The target is an OmpH family outer membrane protein from the Bacteroidota/Chlorobiota group.

Target sequence: MMRFLSLLAAVLLAAAPASAQQRIAHVDTEAVMQRLPEFQSAQQEVNRLTSQYQAEVDALIREAEALEQEYAARELLYTDQERETKQNEITAKRSEADALRRRYFGPQGELVRQQQSTLRPIQERVLDAVETVADEAGYDYVFDRAGEIVFLYAKSQYDLTERVLDELGVTTTRAGGGL

Starting minibinder sequence: MSRRRRRLLRRLRSSLEALKRARSSRGKKRASSAFFLLLGRVYKEVGDDEEVDDALYEAYVAYVRALQ

Predicted complex (target, then binder):
């Protein structure tokens, strides 16, 4: 009887739940994004538009600078009315340049709209891949290391970054393929 | 301007400096992608503020030049 009770107690202790803790992983979504061909293409397109828009703004600034140089060279020859007209022309050209800069580069501008429209479907695809990998691996939460939360430490065994890349069809062939 | 917006702008400037210092092709690619994504977040948080608009414009110009 004593040996059966001791064995039963040992079995019950061994059968106790190992953990009730939630399973948590992490992913570097920024590293995932930069490995995707469509992200690289989106970035190149936005960079090209940025250069184009900058050149257009710079052209208006150069026009304003030319008007200012003409004004400085001829100022003493102007009547009061001619001076006022030239000053208004310079102000109008500077305002035109500033308005174009805000149209292209402002918070509601064309550049940010293009960036968001090209990135949104890529971000959704990454999040879908994270969900698939997390479900298959049995994780309850996945934190983004590229997010706002600062991680002082995260164990590499819980890093899903490479598995998310595999899910997205991005090979991690190091030496054989791409060298 | 909120404390969060100031923090994001400081991160943006730091990210741009990292891009300027990068010398390897892989380091430049990683730094440029980091800046590009962070810039999109800053735009989402920024209102119509003239001082911030100028800072964003200068950051974009510097970014494109650093890629050349």
């Amino acid at each position: 009887m004593m040996r059966f009770l001791s064995l039963l107690a040992a079995v019950l202790l061994a059968a106790a739940p190992a953990s009730a803790q939630q399973r948590i992983a992490h992913v570097d979504t920024e590293a995932v994004m930069q490995r995707l061909p469509e992200f690289q293409s989106a970035q190149q397109e936005v960079n090209r538009l940025t250069s184009q828009y900058q050149a257009e703004v710079d052209a208006l600034i150069r026009e304003a600078e030319a008007l200012e140089q003409e004004y400085a060279a001829r100022e003493l020859l102007y009547t009061d009315q001619e001076r006022e007209t030239k000053q208004n022309e310079i102000t109008a050209k500077r305002s035109e340049a500033d308005a174009l800069r805000r149209r292209y580069f402002g918070p509601q501008g064309e550049l940010v709209r293009q960036q968001q429209s090209t990135l949104r479907p890529i971000q959704e695809r990454v999040l879908d891949a994270v969900e698939t990998v997390a479900d298959e691996a049995g994780y309850d939460y996945v934190f983004d290391r590229a997010g706002e939360i600062v991680f002082l430490y995260a164990k590499s065994q819980y890093d899903l970054t490479e598995r998310v890349l595999d899910e997205l069809g991005v090979t991690t062939t190091r030496a054989g393929g791409g060298l | 301007m909120s404390r969060r917006r100031r923090r994001l702008l400081r991160r943006l400037r730091s990210s741009l400096e990292a891009l300027k210092r990068a010398r390897s092709s892989r380091g430049k690619k990683r730094a440029s992608s980091a800046f590009f994504l962070l810039l999109g977040r800053v735009y989402k948080e920024v209102g119509d503020d003239e001082e911030v608009d100028d800072a964003l414009y200068e950051a974009y110009v510097a970014y494109v030049r650093a890629l050349q």

All structures are predicted, and every outcome comes from scoring their interfaces rather than from measurement.

Trial 1 combines R30E in binder helix 2 with D53F in helix 3 and is predicted to improve binding. D53 rests against target P107, whereas F53 lies across target R101, R102, F105 and G106. Binder position 30 goes from grazing target Q34 to having no steady contact. The ring's broader coverage is a plausible source of the gain, although the replacements are not tested separately. Both enter the working design.

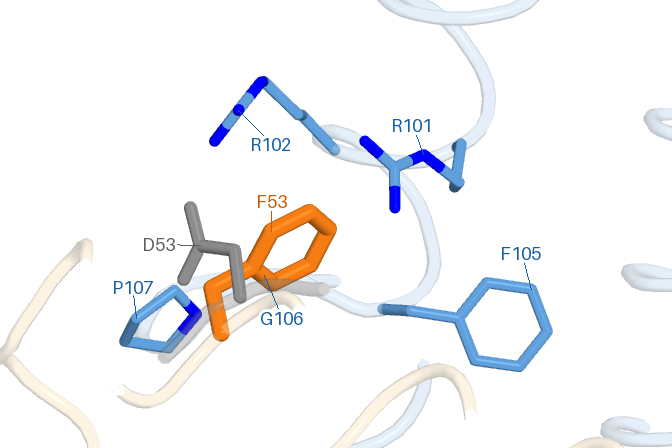
D53F is shown with target R101, R102, F105, G106 and P107, with the old side chain gray, the new one orange and target residues blue. Each close-up shows one of several predicted models, with close polar atoms joined by dashes; the text follows the consensus of the predictions, so the two can differ.

Trial 2, L39R in helix 2 with Y57W in helix 3, is inferior to the working design by the score. R39 hydrogen-bonds to target Q115, which leucine only brushes. W57 keeps the tyrosine's packing against target Q54, R101 and F105 but lacks its hydrogen bond to Q54, and binder Y63 loses a bond to target Q43. These losses may outweigh the new bond, and neither replacement is kept.

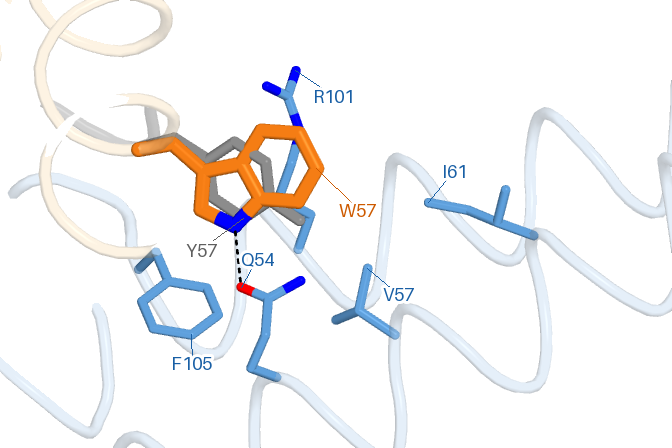
Y57W is shown beside target Q54, R101 and F105.

Trial 3 pairs F36Y in helix 2 with the reversion F53D and is expected to reduce affinity. Y36 reproduces the phenylalanine's contacts with target F39, Q43, V46, Q115 and L119. D53 falls back to touching target P107, and binder E50 loses its salt bridge to target R102. The contacts implicate the reversion, though the added hydroxyl may also carry a cost. Both phenylalanines stay.

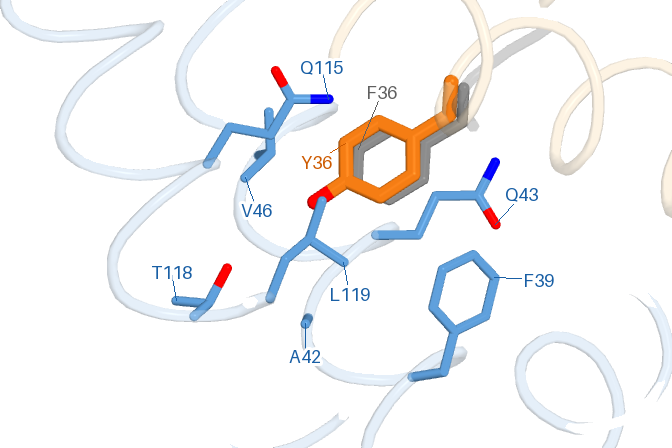
F36Y is shown among target F39, Q43, V46, Q115 and L119.

In trial 4, G40N in helix 2 leaves predicted binding essentially unchanged. Glycine makes only marginal contact with target Q115, while asparagine reaches target L119. A polar amide probably gains little from a nonpolar leucine surface, and the working design keeps G40.

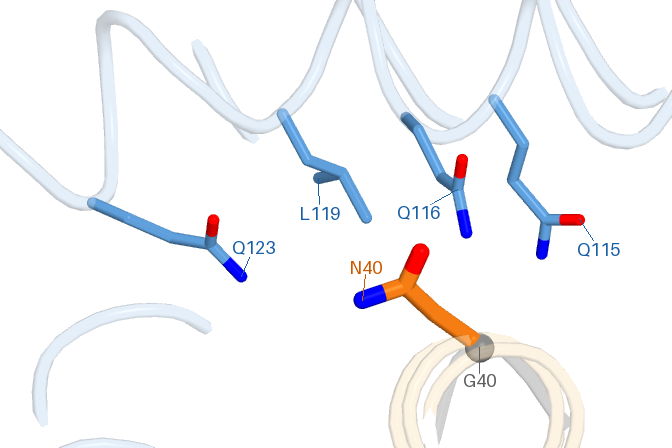
G40N is shown near target Q115, Q116 and L119.

Trial 5 introduces S33N and Y43A in helix 2, G47A in the following loop and Y60F in helix 3, and is far superior by the score. N33 retains the serine's hydrogen bond to target Q43 and adds one to target Q34. A43 touches target Q116, giving up the tyrosine's contacts with target P107 and V112 and its bond to the F105 backbone. Binder position 47 remains peripheral. F60 keeps contact with target F105 and L111 and adds T50, suggesting that this largely nonpolar patch suits a ring without a hydroxyl. Binder V42 also meets target P107. This trial alone cannot divide the credit, and all four replacements are carried forward.

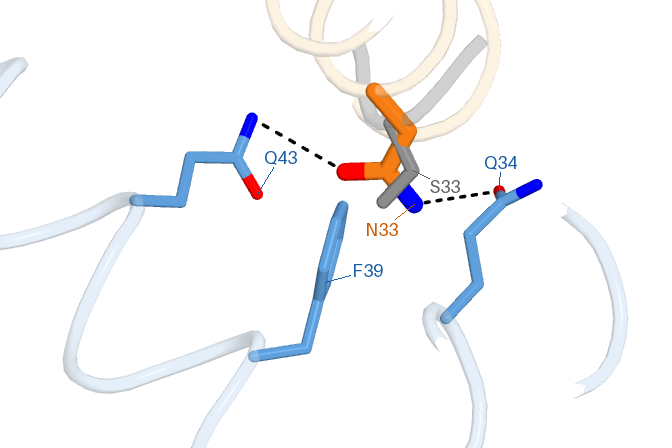
S33N is shown with target Q34, F39 and Q43.

Trial 6 makes the single replacement F36T, which is predicted to impair binding severely. F36 sits among target F39, A42, Q43, V46 and Q115, and with threonine the binder can no longer be placed reliably. A short, polar side chain presumably cannot fill the space that the ring occupies. F36 is retained.

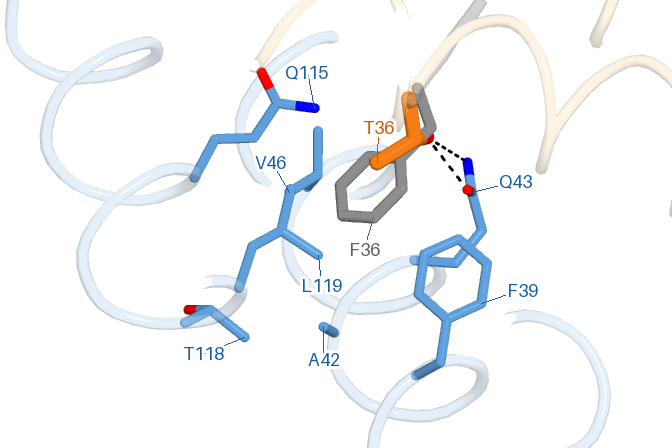
F36T is shown among target F39, A42, Q43, V46 and Q115.

With L39T and, in helix 3, V64T, trial 7 is expected to reduce affinity greatly. Binder position 39 exchanges packing against target Q115 for a hydrogen bond to it, and position 64 exchanges contact with target T50 for a bond to target Q54. Binder V42 and L56 also lose their contacts with the target loop at G106 and P107. Hydrogen bonds that compete with water may not repay the lost packing. Both replacements are discarded.

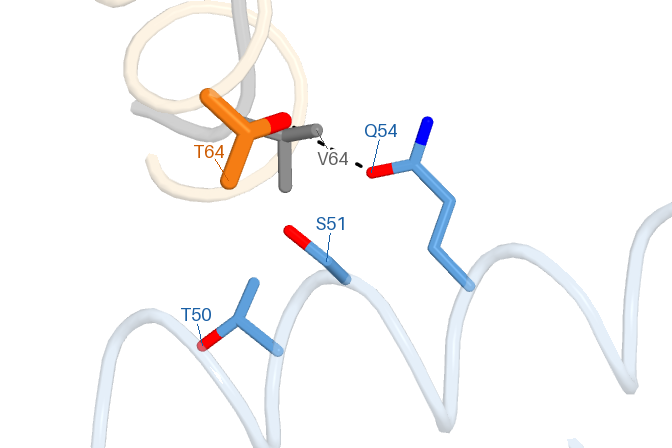
V64T is shown beside target T50, S51 and Q54.

Trial 8, F60P, is far inferior by the score. Proline still touches target F105 and L111 but misses T50, and binder L39, V42 and A43 all lose contacts. Proline lacks both the aromatic surface and a backbone amide hydrogen, so poorer packing and distortion of helix 3 could each contribute. The working design keeps F60.

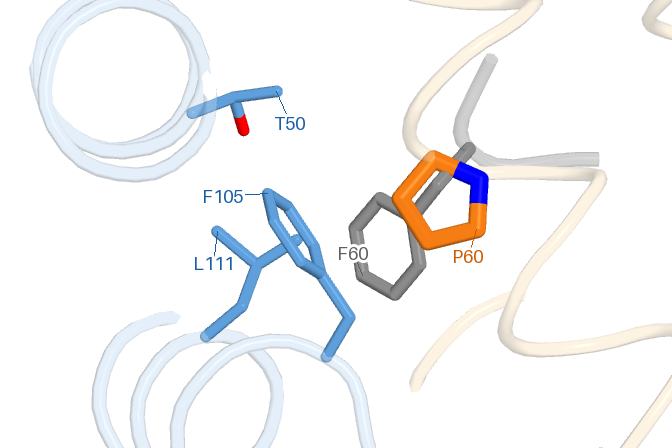
F60P is shown with target T50, F105 and L111.

In trial 9, L39Y and F53L together are predicted to impair binding strongly. Binder position 39 shifts from target Q115 to L111. L53 contacts only target P107, whereas phenylalanine also covers R101, R102, F105 and G106. Hydrophobicity without a broad ring may therefore be insufficient here, although the effect of Y39 cannot be separated. Neither is adopted.

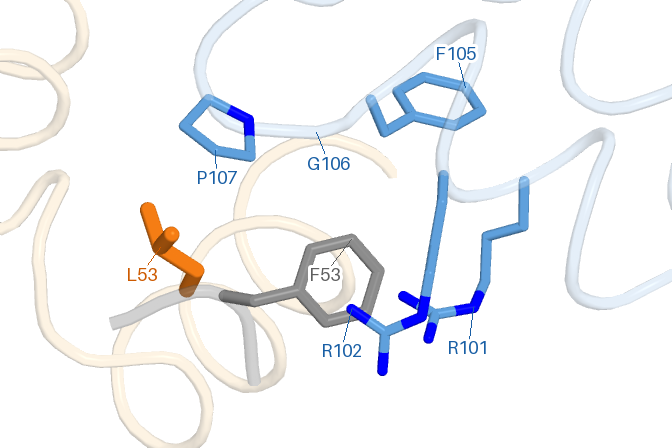
F53L is shown against target R101, R102, F105, G106 and P107.

Trial 10 combines L39F with F60L and is inferior by the score. The new phenylalanine keeps contact with target Q115 and adds L111. L60 retains target T50, F105 and L111 as partners and gains a backbone hydrogen bond to target Q54. These local contacts do not explain the decline, which may instead reflect contacts lost by binder R41, V42 and A43. The working design is unchanged.

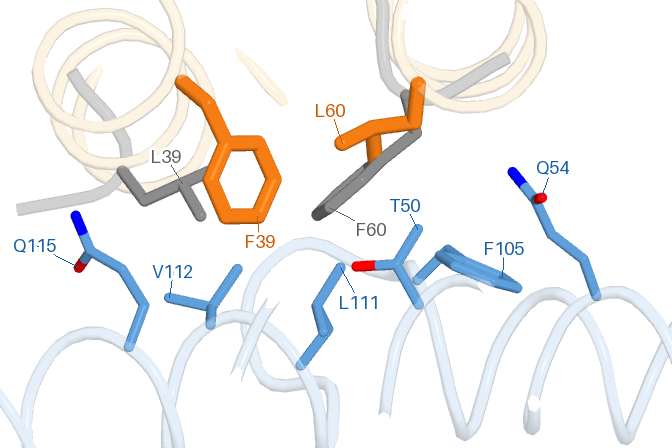
F60L and L39F are shown with target T50, Q54, F105, L111 and Q115.

Trial 11 makes R41F in helix 2 along with A47Q, Y57F and F60M, a set expected to reduce affinity sharply. F41 forfeits the arginine's salt bridge to target E30 and its hydrogen bond to the target A146 backbone. F57, lacking a hydroxyl, loses target Q54, and M60 loses target T50, while Q47 gains contact with target P107. Any of the losses could matter, and none of the replacements is kept.

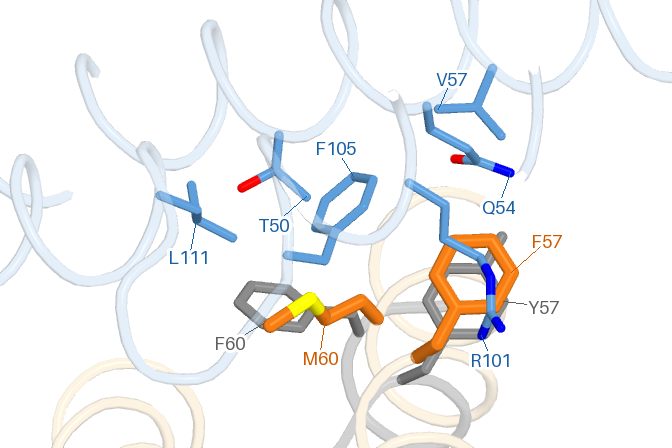
Y57F and F60M are shown with target T50, Q54, R101, F105 and L111.

Trial 12, V64G, is expected to enhance affinity. Valine rests against target T50, whereas glycine only skims N47, T50 and S51. The neighboring binder Y63 gains a hydrogen bond to the target Q43 backbone, and binder F36 and K29 reach target L119 and Q40, respectively, although some other bonds to target Q43 and N47 disappear. Removing a branched side chain may let helix 3 settle more favorably, despite glycine's usual cost to helix stability. G64 joins the working design.

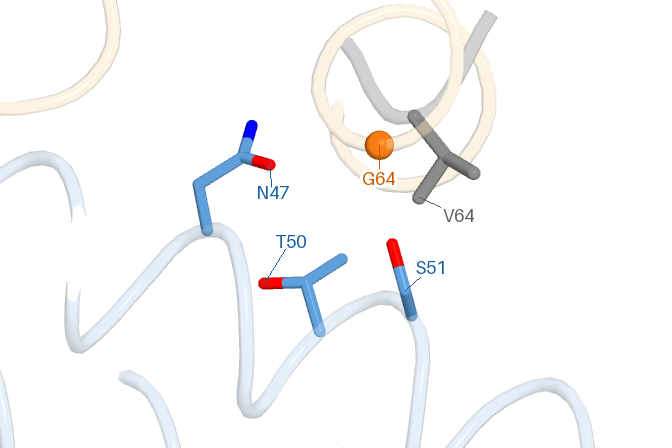
V64G is shown beside target N47, T50 and S51.

The reversion F60Y in trial 13 is predicted to impair binding greatly. Tyrosine keeps target F105 and L111, adds V112 and hydrogen-bonds to Q115, but leaves T50. Binder L39 and V42 lose contacts, and binder E45 comes close to the like-charged target E148. Accommodating the hydroxyl appears to shift the interface unfavorably, which supports a role for Y60F in trial 5. F60 stays.

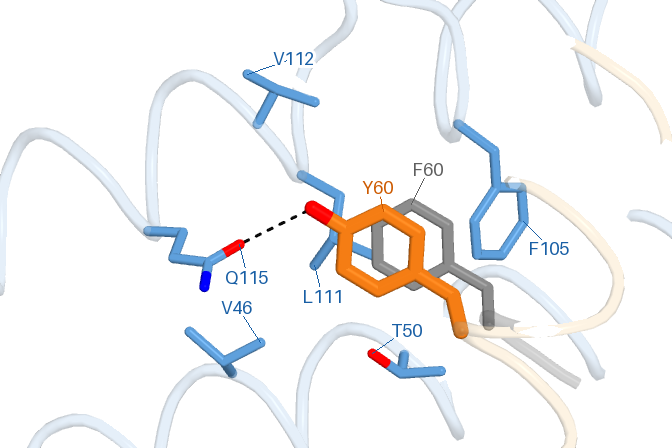
F60Y is shown among target T50, F105, L111, V112 and Q115.

Trial 14 combines F36W and V42L in helix 2, E45D in the loop and V52A in helix 3, and is far inferior by the score. In the working design, F36 nestles beside target F39 and V46, V42 touches target P107, V52 grazes that proline, and E45 makes a backbone hydrogen bond to target Q108. The variant yields no trustworthy binding arrangement. Tryptophan may be too bulky for its site, but the cause is unresolved, and all four are dropped.

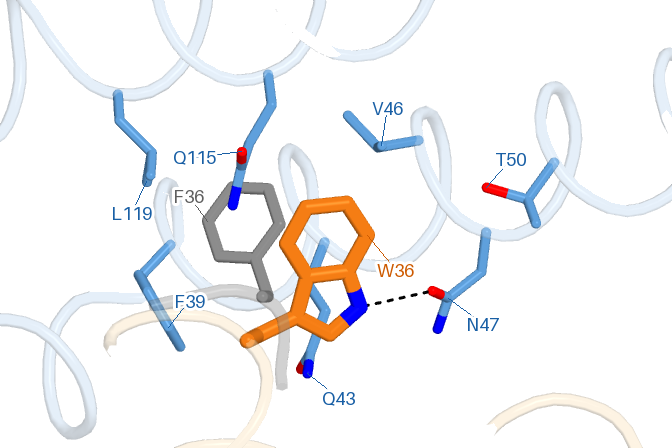
F36W is shown with target F39, Q43, V46, Q115 and L119.

In trial 15, F36A with V52M is expected to reduce affinity severely. The modelled placement is again too uncertain to assign new contacts. Since F36 is extensively engaged and V52 scarcely meets target P107, loss of the ring is the likelier cause, in line with F36T. Neither replacement is retained.

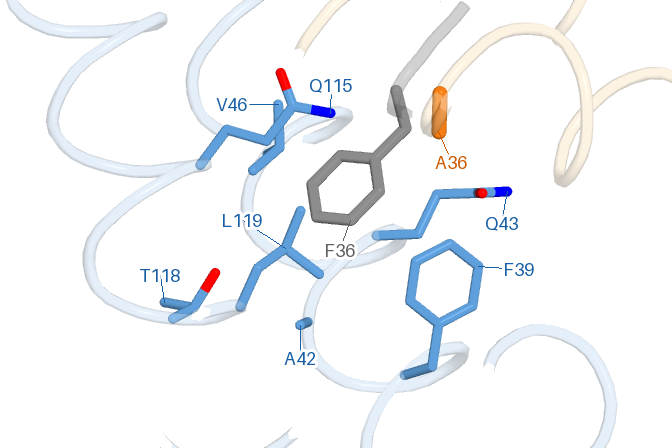
F36A is shown among target F39, A42, Q43, V46, Q115 and L119.

Trial 16 places E50D, F53Y, F60L and Y63E along helix 3 and is predicted to impair binding strongly. The original residues supply a salt bridge to target R102, aromatic packing around target F105 and, through Y63, hydrogen bonds to target Q43 and N47. No reliable complex emerges for the variant, so contacts cannot show whether the shorter acid, the altered rings or the added charge is responsible. The working design stands.

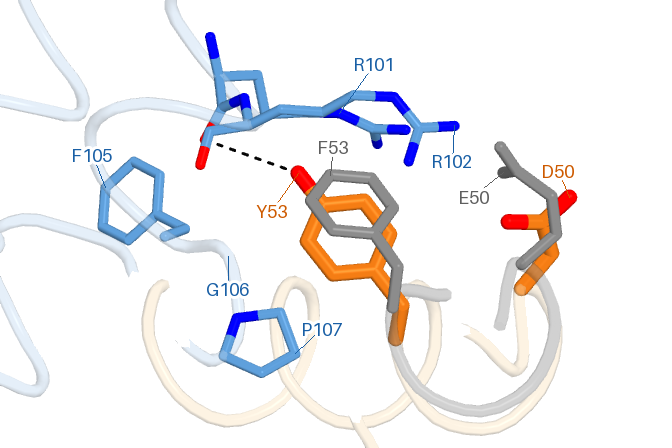
F53Y and E50D are shown with target R101, R102, F105, G106 and P107.

Trial 17, comprising L37I in helix 2, F60W and Y63H in helix 3 and L67R in the tail, is far inferior by the score. I37 adds target M33 to the leucine's partners E30, Q34 and F39, and R67 hydrogen-bonds to target Q40 from a previously marginal position. W60 gains target V46 and Q115 but loses T50. H63 keeps only a bond to target Q43, surrendering the tyrosine's packing from Q43 to T50 and its bonds to N47. The changes at binder positions 60 and 63 plausibly outweigh the gains, and the set is rejected.

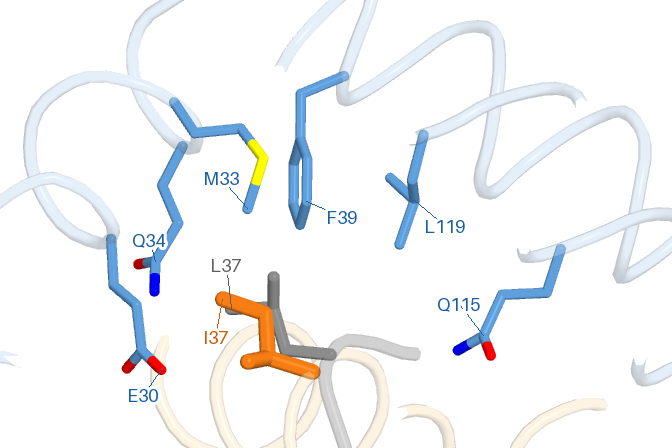
L37I is shown beside target E30, M33, Q34 and F39.

In trial 18, F53V and F60V are expected to reduce affinity greatly. V53 touches target P107 in place of R101, R102, F105 and G106, while V60 keeps target F105 but loses T50 and L111. Valine probably lacks the reach of the rings, and it is also less favorable in a helix. The two effects are not separated, and both phenylalanines remain.

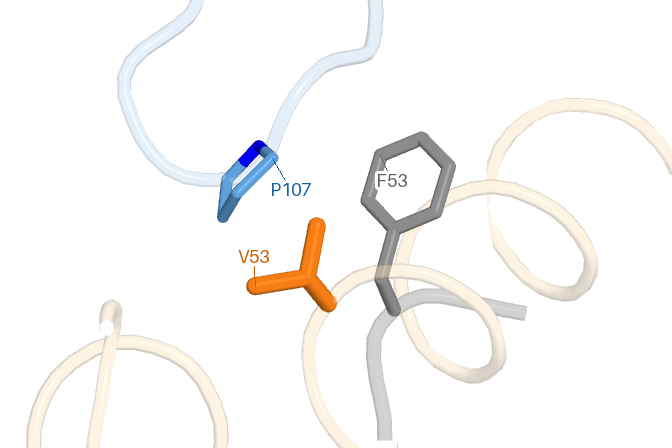
F53V is shown near target P107, with the old binder superimposed on the new pose.

The best design overall is that of trial 12, which carries R30E, S33N, Y43A, G47A, D53F, Y60F and V64G and is far superior to the starting design by the score.

Final sequence: MSRRRRRLLRRLRSSLEALKRARSSRGKKEASNAFFLLLGRVAKEVADDEEVFDALYEAFVAYGRALQ

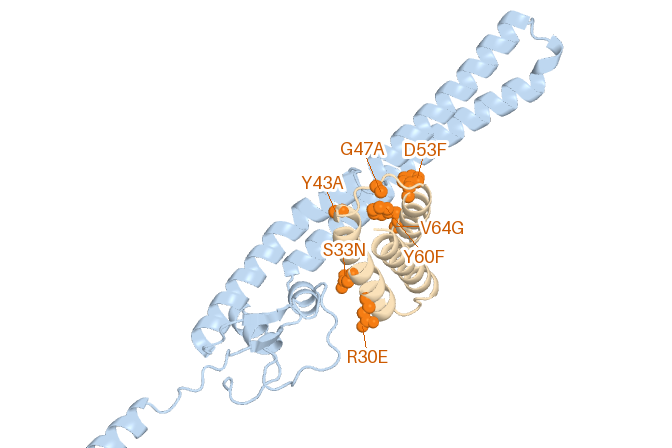
The whole final complex is shown with the target pale blue, the binder pale orange and side chains that differ from the start as orange spheres.

Against this target, the predictions favor an interface carried by aromatic side chains on binder helices 2 and 3. The clearest preferences, each supported by a single replacement, are phenylalanine at position 36, among target F39, V46, Q115 and L119, and at position 60, against target T50, F105 and L111. Phenylalanine also appears favored at position 53, across target R101, R102, F105 and G106, although that evidence comes from combined replacements. The same caution applies to binder Y57 and Y63, which join packing with hydrogen bonds to target Q54 and to target Q43 and N47, respectively.

Around these rings, the favored model keeps binder L37 and L39 for nonpolar contact, R41 and E50 for salt bridges to target E148 and R102, and glycine in preference to valine at position 64. The predictions argue against small side chains at binder position 36, against proline or tyrosine at position 60 and, less directly, against aliphatic or acidic residues at position 53. They also discourage trading established packing for an extra hydrogen bond, since several variants that gain such a bond are still predicted to bind less well.